# Substitutions in a nanobody designed against a Pedobacter sorting-domain protein

The target is a secretion system C-terminal sorting domain-containing protein from an unclassified Pedobacter, or possibly one domain of it.

Target sequence: MATANKNLITTQSELGTDGLITERGIKAYPNPLKETLNVSWGSPDKIFLKSLDVYSVGGNRVFSMSYKPDERQATITFQQLPPGTYLLVGRYSDSKTETIKLIKY

Starting nanobody, numbered sequentially: QVQLQESGGGLVQSGGSLRLSCAASRNISSFNSMGWYRQAPGNQRELVASIFPADIRFYVDSVKGRFTISRDIAENTVYLQMNSLNPEDTAVYYCKGVEQYGYDPTNYWGKGTQVTVSS

This is the structural model for those sequences.
Amino acid sequence: MATANKNLITTQSELGTDGLITERGIKAYPNPLKETLNVSWGSPDKIFLKSLDVYSVGGNRVFSMSYKPDERQATITFQQLPPGTYLLVGRYSDSKTETIKLIKY
Amino acid sequence: QVQLQESGGGLVQSGGSLRLSCAASRNISSFNSMGWYRQAPGNQRELVASIFPADIRFYVDSVKGRFTISRDIAENTVYLQMNSLNPEDTAVYYCKGVEQYGYDPTNYWGKGTQVTVSS
Repeated sequence: MATANKNLITTQSELGTDGLITERGIKAYPNPLKETLNVSWGSPDKIFLKSLDVYSVGGNRVFSMSYKPDERQATITFQQLPPGTYLLVGRYSDSKTETIKLIKY
Repeated sequence: QVQLQESGGGLVQSGGSLRLSCAASRNISSFNSMGWYRQAPGNQRELVASIFPADIRFYVDSVKGRFTISRDIAENTVYLQMNSLNPEDTAVYYCKGVEQYGYDPTNYWGKGTQVTVSS
């Protein structure tokens, strides 16, 4: 079972005027991962990431978490999950999604 | 209990196409995911394709670009369109549904449909 560790908003080396990521885009690292995945994302004006889900490719949802408009990152622990391929799915408030293929070893 | 019934298998020549159907006995929108697996004689059952909420799709590399998974929620049916078939695609194809209430997944399997691709 994957677990979540939500972090407060952190600034990264972004060129926005307020230091926040101003375009959508989910980054997940390391990939391939061993046990811990760091996830960060940007949000356009008036759009935010509503949720992250992780699925095994066989169909099990192993992680699900909802996020607030001011959140920009999360840590997901893949404790005791089998090695294999997983899908990280982010859904934005405008119903658009992003999908990242994850490899766990 | 949910029943899954595959259909559409058969004999086809190399380069041909088949469309598999998987009819569910109840509303497939309640499934966390659905998918297709295949098993050739002497081999383990292997994933072919999966479909997730919001119609997010995953394909194994060997079928990517040739197979398409889709679903029709109104008909409670999942499909696998198989194009450019080759003899290595010969297998029994199984439909899988995953229902997940809380953290306890339940897997439902069909009985399978034979696909045979002649050279």

All structures and binding outcomes described here are computed, not measured.

## F52E

Binder Phe52, in CDR2, rests against target Tyr55, Val57, Gly59 and Leu87. With glutamate here, the variant ranks far worse than the starting design, which remains the parent. The model finds no reliable binding mode, probably because a carboxylate is costly to bury in this largely nonpolar patch.

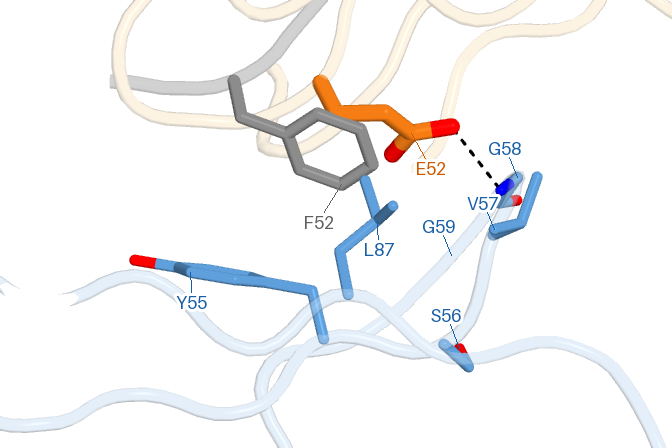
F52E beside target Tyr55, Val57, Gly59 and Leu87, with the old side chain gray, the new one orange and target residues blue. Only one of the repeated predictions is pictured each time, with dashes for its possible hydrogen bonds; the discussion ignores those that don't recur across predictions.

## P53E+Y103D

In the binder, CDR2 Pro53 contacts target Tyr55, while CDR3 Tyr103 has no consistent partner. The double substitution is less likely to bind, by the model. Glu53 forms a salt bridge with target Arg91, but binder Asn32 loses its hydrogen bond to the target Gly59 backbone. Neither substitution can be blamed individually.

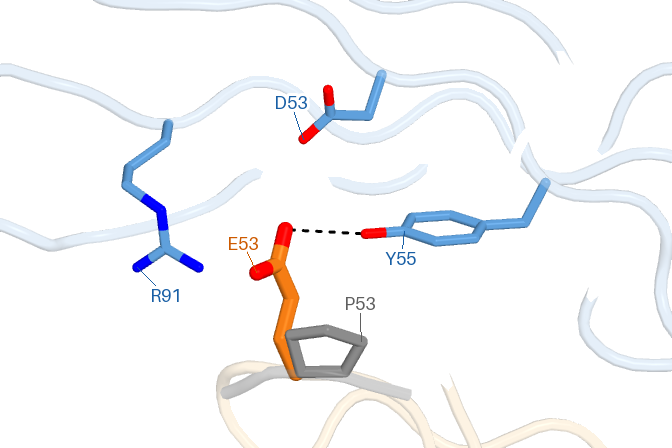
P53E with target Asp53, Tyr55 and Arg91.

## V98D

Aspartate replaces CDR3 Val98, which lies against target Gly59. The ranking falls sharply, and the complex becomes uncertain. Glycine offers no side chain to compensate a buried charge, which may explain the loss.

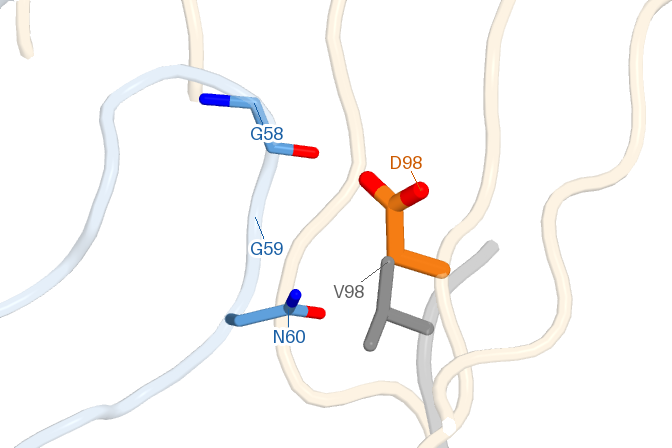
V98D next to target Gly58, Gly59 and Asn60.

## V98S

The same valine over target Gly59 becomes serine. This variant also ranks far worse. Ser98 only grazes target Gly59 and Asn60, suggesting that the position needs nonpolar bulk as well as neutrality.

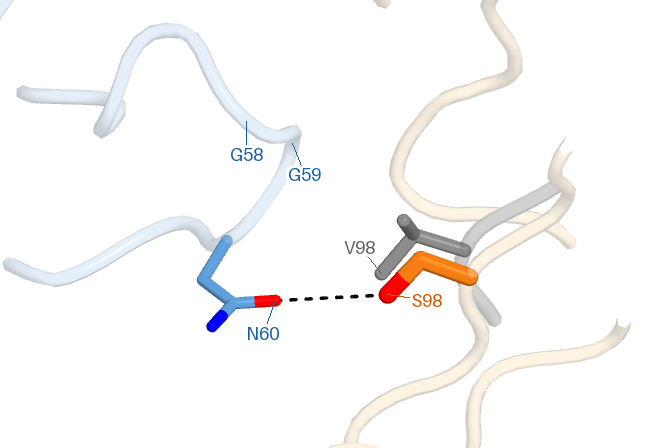
V98S next to target Gly58, Gly59 and Asn60.

## Q100W

CDR3 Gln100 leans on target Arg61 and hydrogen-bonds to its backbone. The tryptophan variant ranks better and becomes the parent. Trp100 spreads across target Tyr55, Gly59, Asn60 and Arg61 and hydrogen-bonds to the Gly59 backbone, while binder Asn32 loses its bond to that residue. The indole probably helps by combining a broad packing surface with a hydrogen-bond donor.

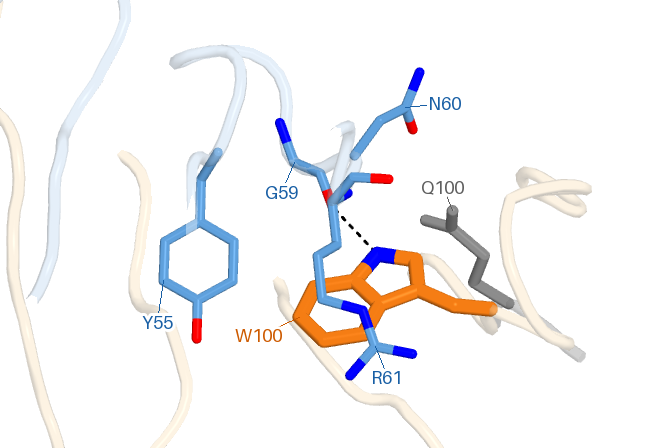
Q100W with target Tyr55, Gly59, Asn60 and Arg61.

## A54R

Arginine replaces CDR2 Ala54, which only brushes target Arg91. By the model, binding is much less likely than for the Q100W parent. Arg54 makes only marginal contact with target Thr97. Repulsion from target Arg91 is possible, but the contacts do not establish a cause.

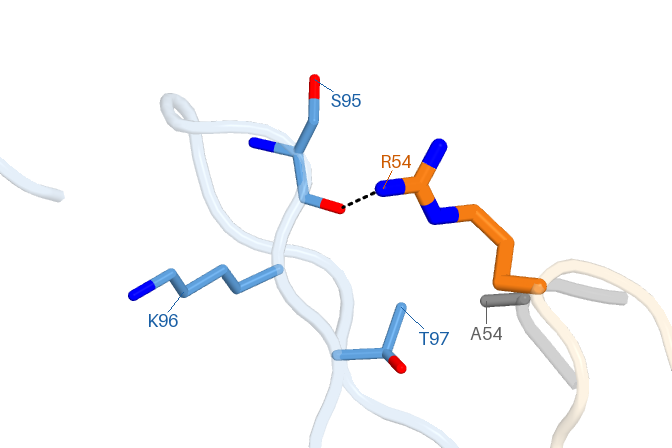
A54R near target Ser95, Lys96 and Thr97, with the parent overlaid on the variant's pose.

## F58L

CDR2 Phe58 covers target Val57, Thr85 and Leu87. Leucine in its place ranks far worse, with no dependable placement of the nanobody. Hydrophobicity alone appears insufficient, and the patch may need the flat phenyl ring.

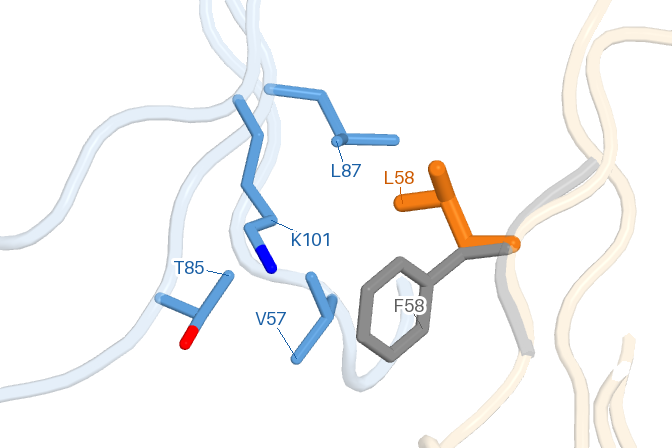
F58L overlaid on the parent's pose, with target Val57, Thr85 and Leu87.

## S33N

CDR1 Ser33 sits against target Gly59 and hydrogen-bonds to its backbone. Changing it to asparagine makes binding far less likely in the model. No well-defined complex emerges. Although asparagine can also hydrogen-bond, it is probably too large for so close an approach.

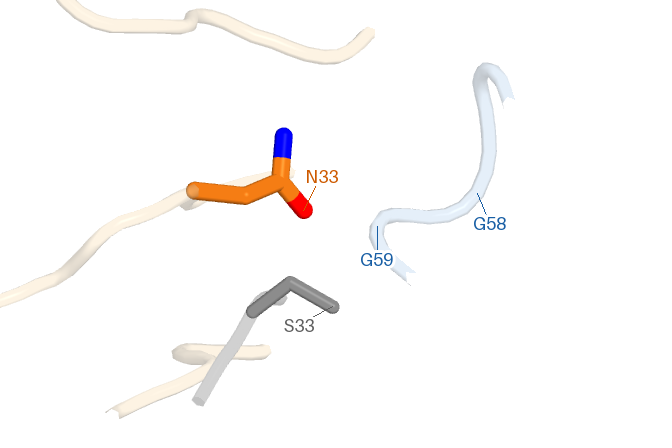
S33N beside target Gly58 and Gly59.

## Y103S

In the current parent, CDR3 Tyr103 contacts target Val62 and Phe63 and hydrogen-bonds to the Ser64 backbone. The serine variant ranks far below the parent, and its orientation on the target is unresolved. Serine keeps a hydroxyl but presumably lacks the reach and ring surface to engage this strand.

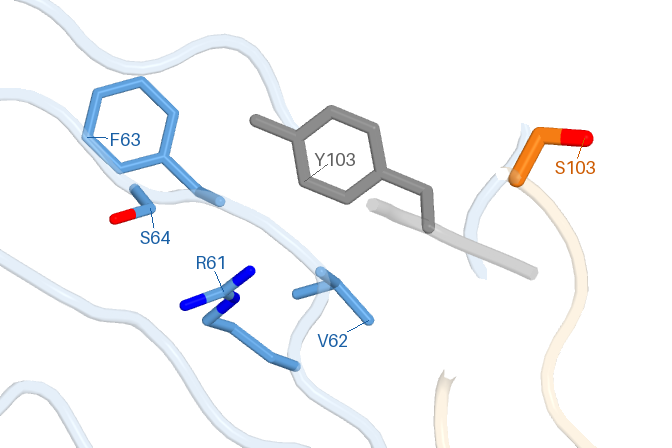
Y103S overlaid on the parent's pose, with target Val62, Phe63 and Ser64.

## S33L

Leucine replaces binder Ser33, removing the hydroxyl beside the target Gly59 backbone. The result is a much worse ranking and no trustworthy docking geometry. Together with S33N, this suggests that larger residues fit poorly here, whether polar or not.

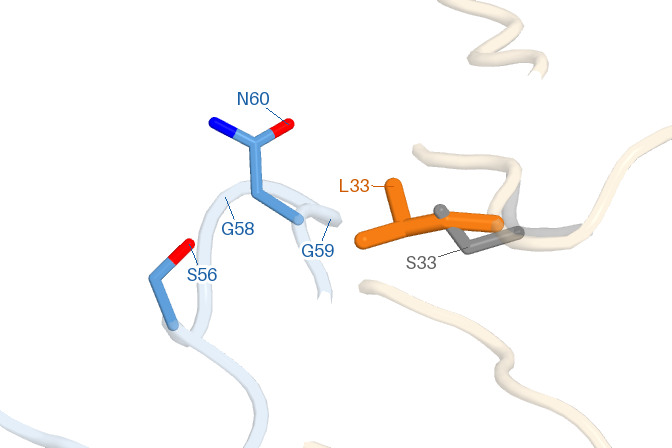
S33L overlaid on the parent's pose, with target Gly58, Gly59 and Asn60.

## S50G

CDR2 Ser50, which hydrogen-bonds to the target Val57 backbone, becomes glycine. The ranking is essentially unchanged, and the parent is retained. Gly50 has no persistent contact and binder Trp100 loses its packing against target Gly59, but binder Gly102 gains a backbone hydrogen bond to target Arg61. These changes may offset one another.

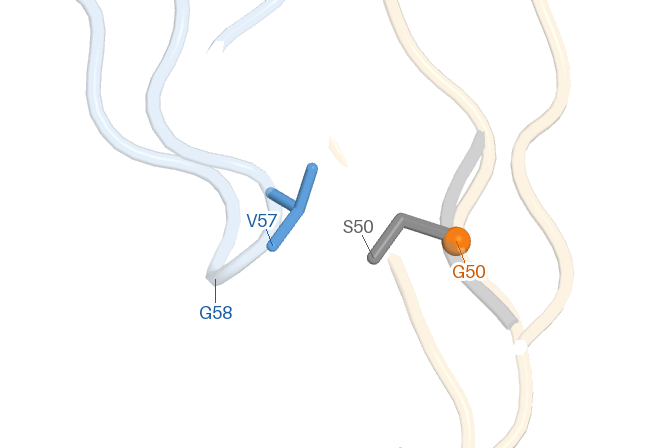
S50G beside target Val57 and Gly58.

## P53I+F58L

Binder Pro53, now only skimming target Tyr55 and Arg91, becomes isoleucine, and binder Phe58, over target Val57, Thr85 and Leu87, becomes leucine. The pair ranks far worse and cannot be placed reliably. F58L alone causes a large drop, so the effect of Ile53 is unknown, except that it provides no rescue.

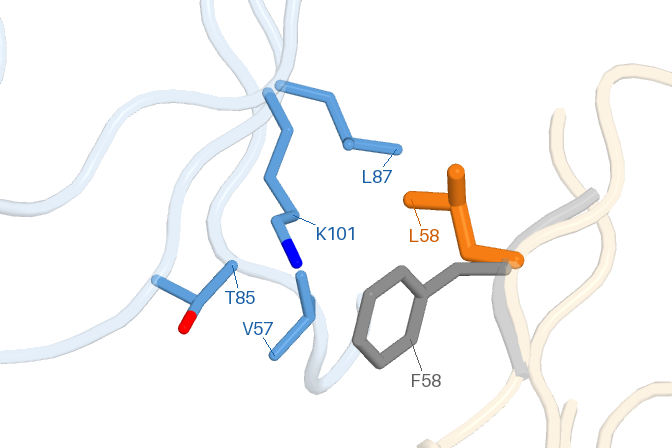
F58L from the double variant, overlaid on the parent's pose, with target Val57, Thr85 and Leu87.

## F58W

Tryptophan enlarges the ring of binder Phe58, which faces target Val57, Thr85 and Leu87. The model rates this variant much less likely to bind and settles on no clear arrangement. With leucine also disfavored, the site seems to select for phenylalanine's size and shape.

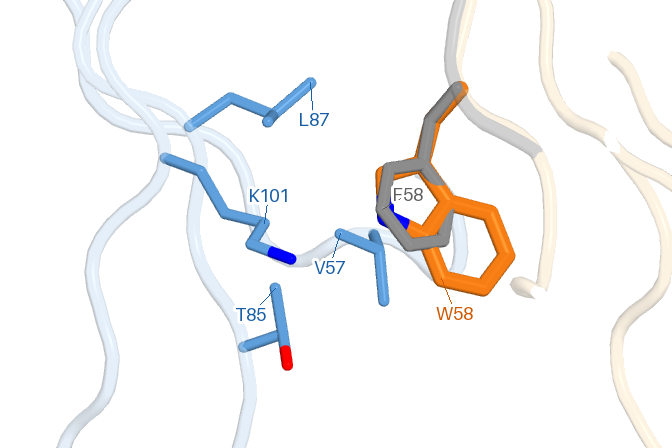
F58W overlaid on the parent's pose, with target Val57, Thr85 and Leu87.

## P53L+P105A

Two binder prolines change: Pro53, in light contact with target Tyr55 and Arg91, and CDR3 Pro105, against target Asn60. This variant ranks far worse, and its interface is poorly defined. Proline restricts the backbone, so either loop may change shape, but the two effects cannot be separated.

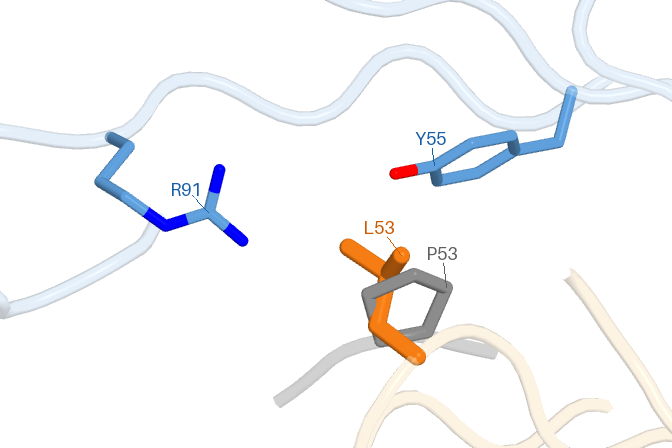
P53L overlaid on the parent's pose, with target Tyr55 and Arg91.

## P53L+V98I

Leucine again replaces binder Pro53 near target Tyr55 and Arg91, while isoleucine replaces binder Val98 over target Gly59. Predicted binding becomes far less likely, with no convincing complex. Ile98 may crowd the target loop. However, every variant lacking Pro53 ranks worse, which casts suspicion on that change without isolating it.

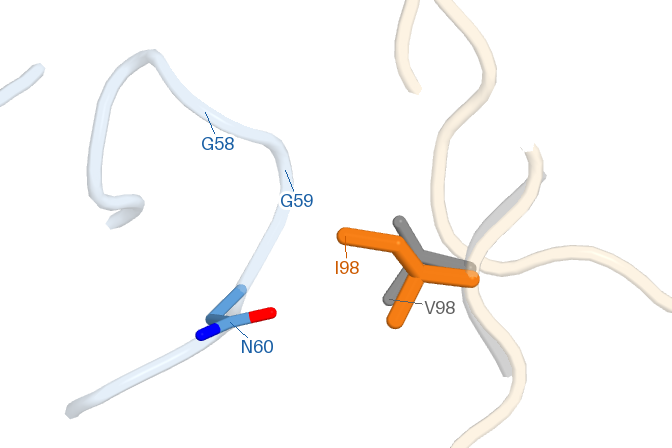
V98I overlaid on the parent's pose, with target Gly58, Gly59 and Asn60.

## A54R+E99R

Arginines replace binder Ala54, at the fringe of target Arg91, and CDR3 Glu99, which has no stable target contact. The combination is more likely to bind, by the model, and both substitutions join Q100W in the parent.

Arg54 now lies against target Arg91 despite their like charges and hydrogen-bonds to the target Ser95 backbone. Arginine side chains can stack, which may make this pairing tolerable. Because A54R alone ranks far worse on the same parent, E99R makes the difference in this context. Arg99 itself has no consistent target partner, so its effect is presumably indirect, and it is not tested alone.

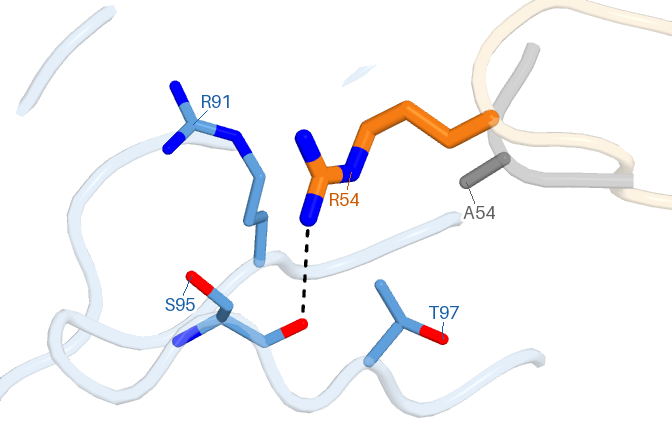
A54R with target Arg91, Ser95 and Thr97.

## P105G

Glycine replaces binder Pro105, which rests on target Asn60. The variant ranks better than its parent and is kept. Gly105 scarcely reaches Asn60, binder Tyr37 loses a hydrogen bond to the target Gly58 backbone, and binder Pro53 loses its packing against target Tyr55. These contacts do not explain the gain, though a more flexible backbone might relieve strain in CDR3.

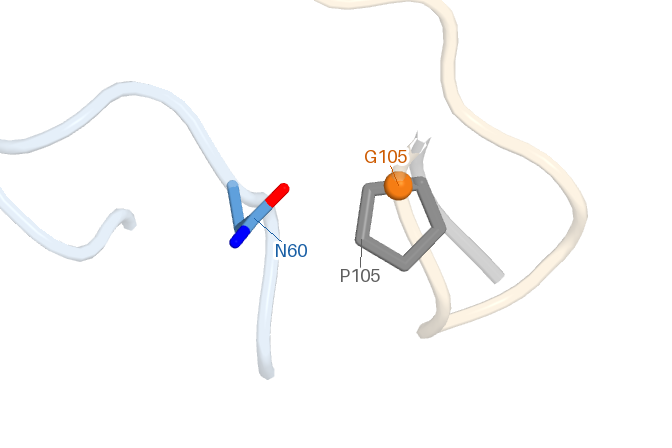
P105G beside target Asn60, with the parent overlaid on the variant's pose.

## A54R+E99R+Q100W+P105G

The best design carries these four substitutions. It ranks far better than the starting nanobody, and its interface is predicted with confidence.

Final sequence: QVQLQESGGGLVQSGGSLRLSCAASRNISSFNSMGWYRQAPGNQRELVASIFPRDIRFYVDSVKGRFTISRDIAENTVYLQMNSLNPEDTAVYYCKGVRWYGYDGTNYWGKGTQVTVSS

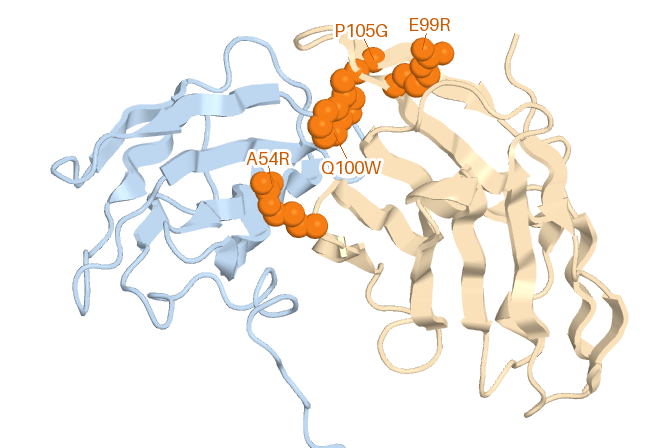
The final complex, with the target pale blue, the binder pale orange and the side chains of A54R+E99R+Q100W+P105G as orange spheres.

The predictions favor a binder that fits closely around the target loop from Val57 to Arg61 and hydrogen-bonds to its exposed backbone. Binder Ser33, Ser50, Lys96 and Trp100 supply those bonds, although Ser50 appears dispensable. Near the loop's glycines, the preferred side chains are a small polar serine at binder position 33, a compact nonpolar valine at 98 and a broad tryptophan at 100.

Aromatic binder residues extend the interface onto the neighboring strands. Phe52 and Phe58 cover the patch around target Val57 and Leu87, flanked by binder Leu47 and Ile56, while binder Tyr103 reaches target Val62 to Ser64. In the binder's loops, glycine is favored at 105, and Arg54 is favored with Arg99 but not without it.

The model disfavors acidic residues at binder positions 52 and 98, larger residues at 33, serine at 98 or 103, and even the conservative exchange of Phe58 for leucine or tryptophan. Keeping Pro53 also looks prudent, although that evidence comes only from double substitutions.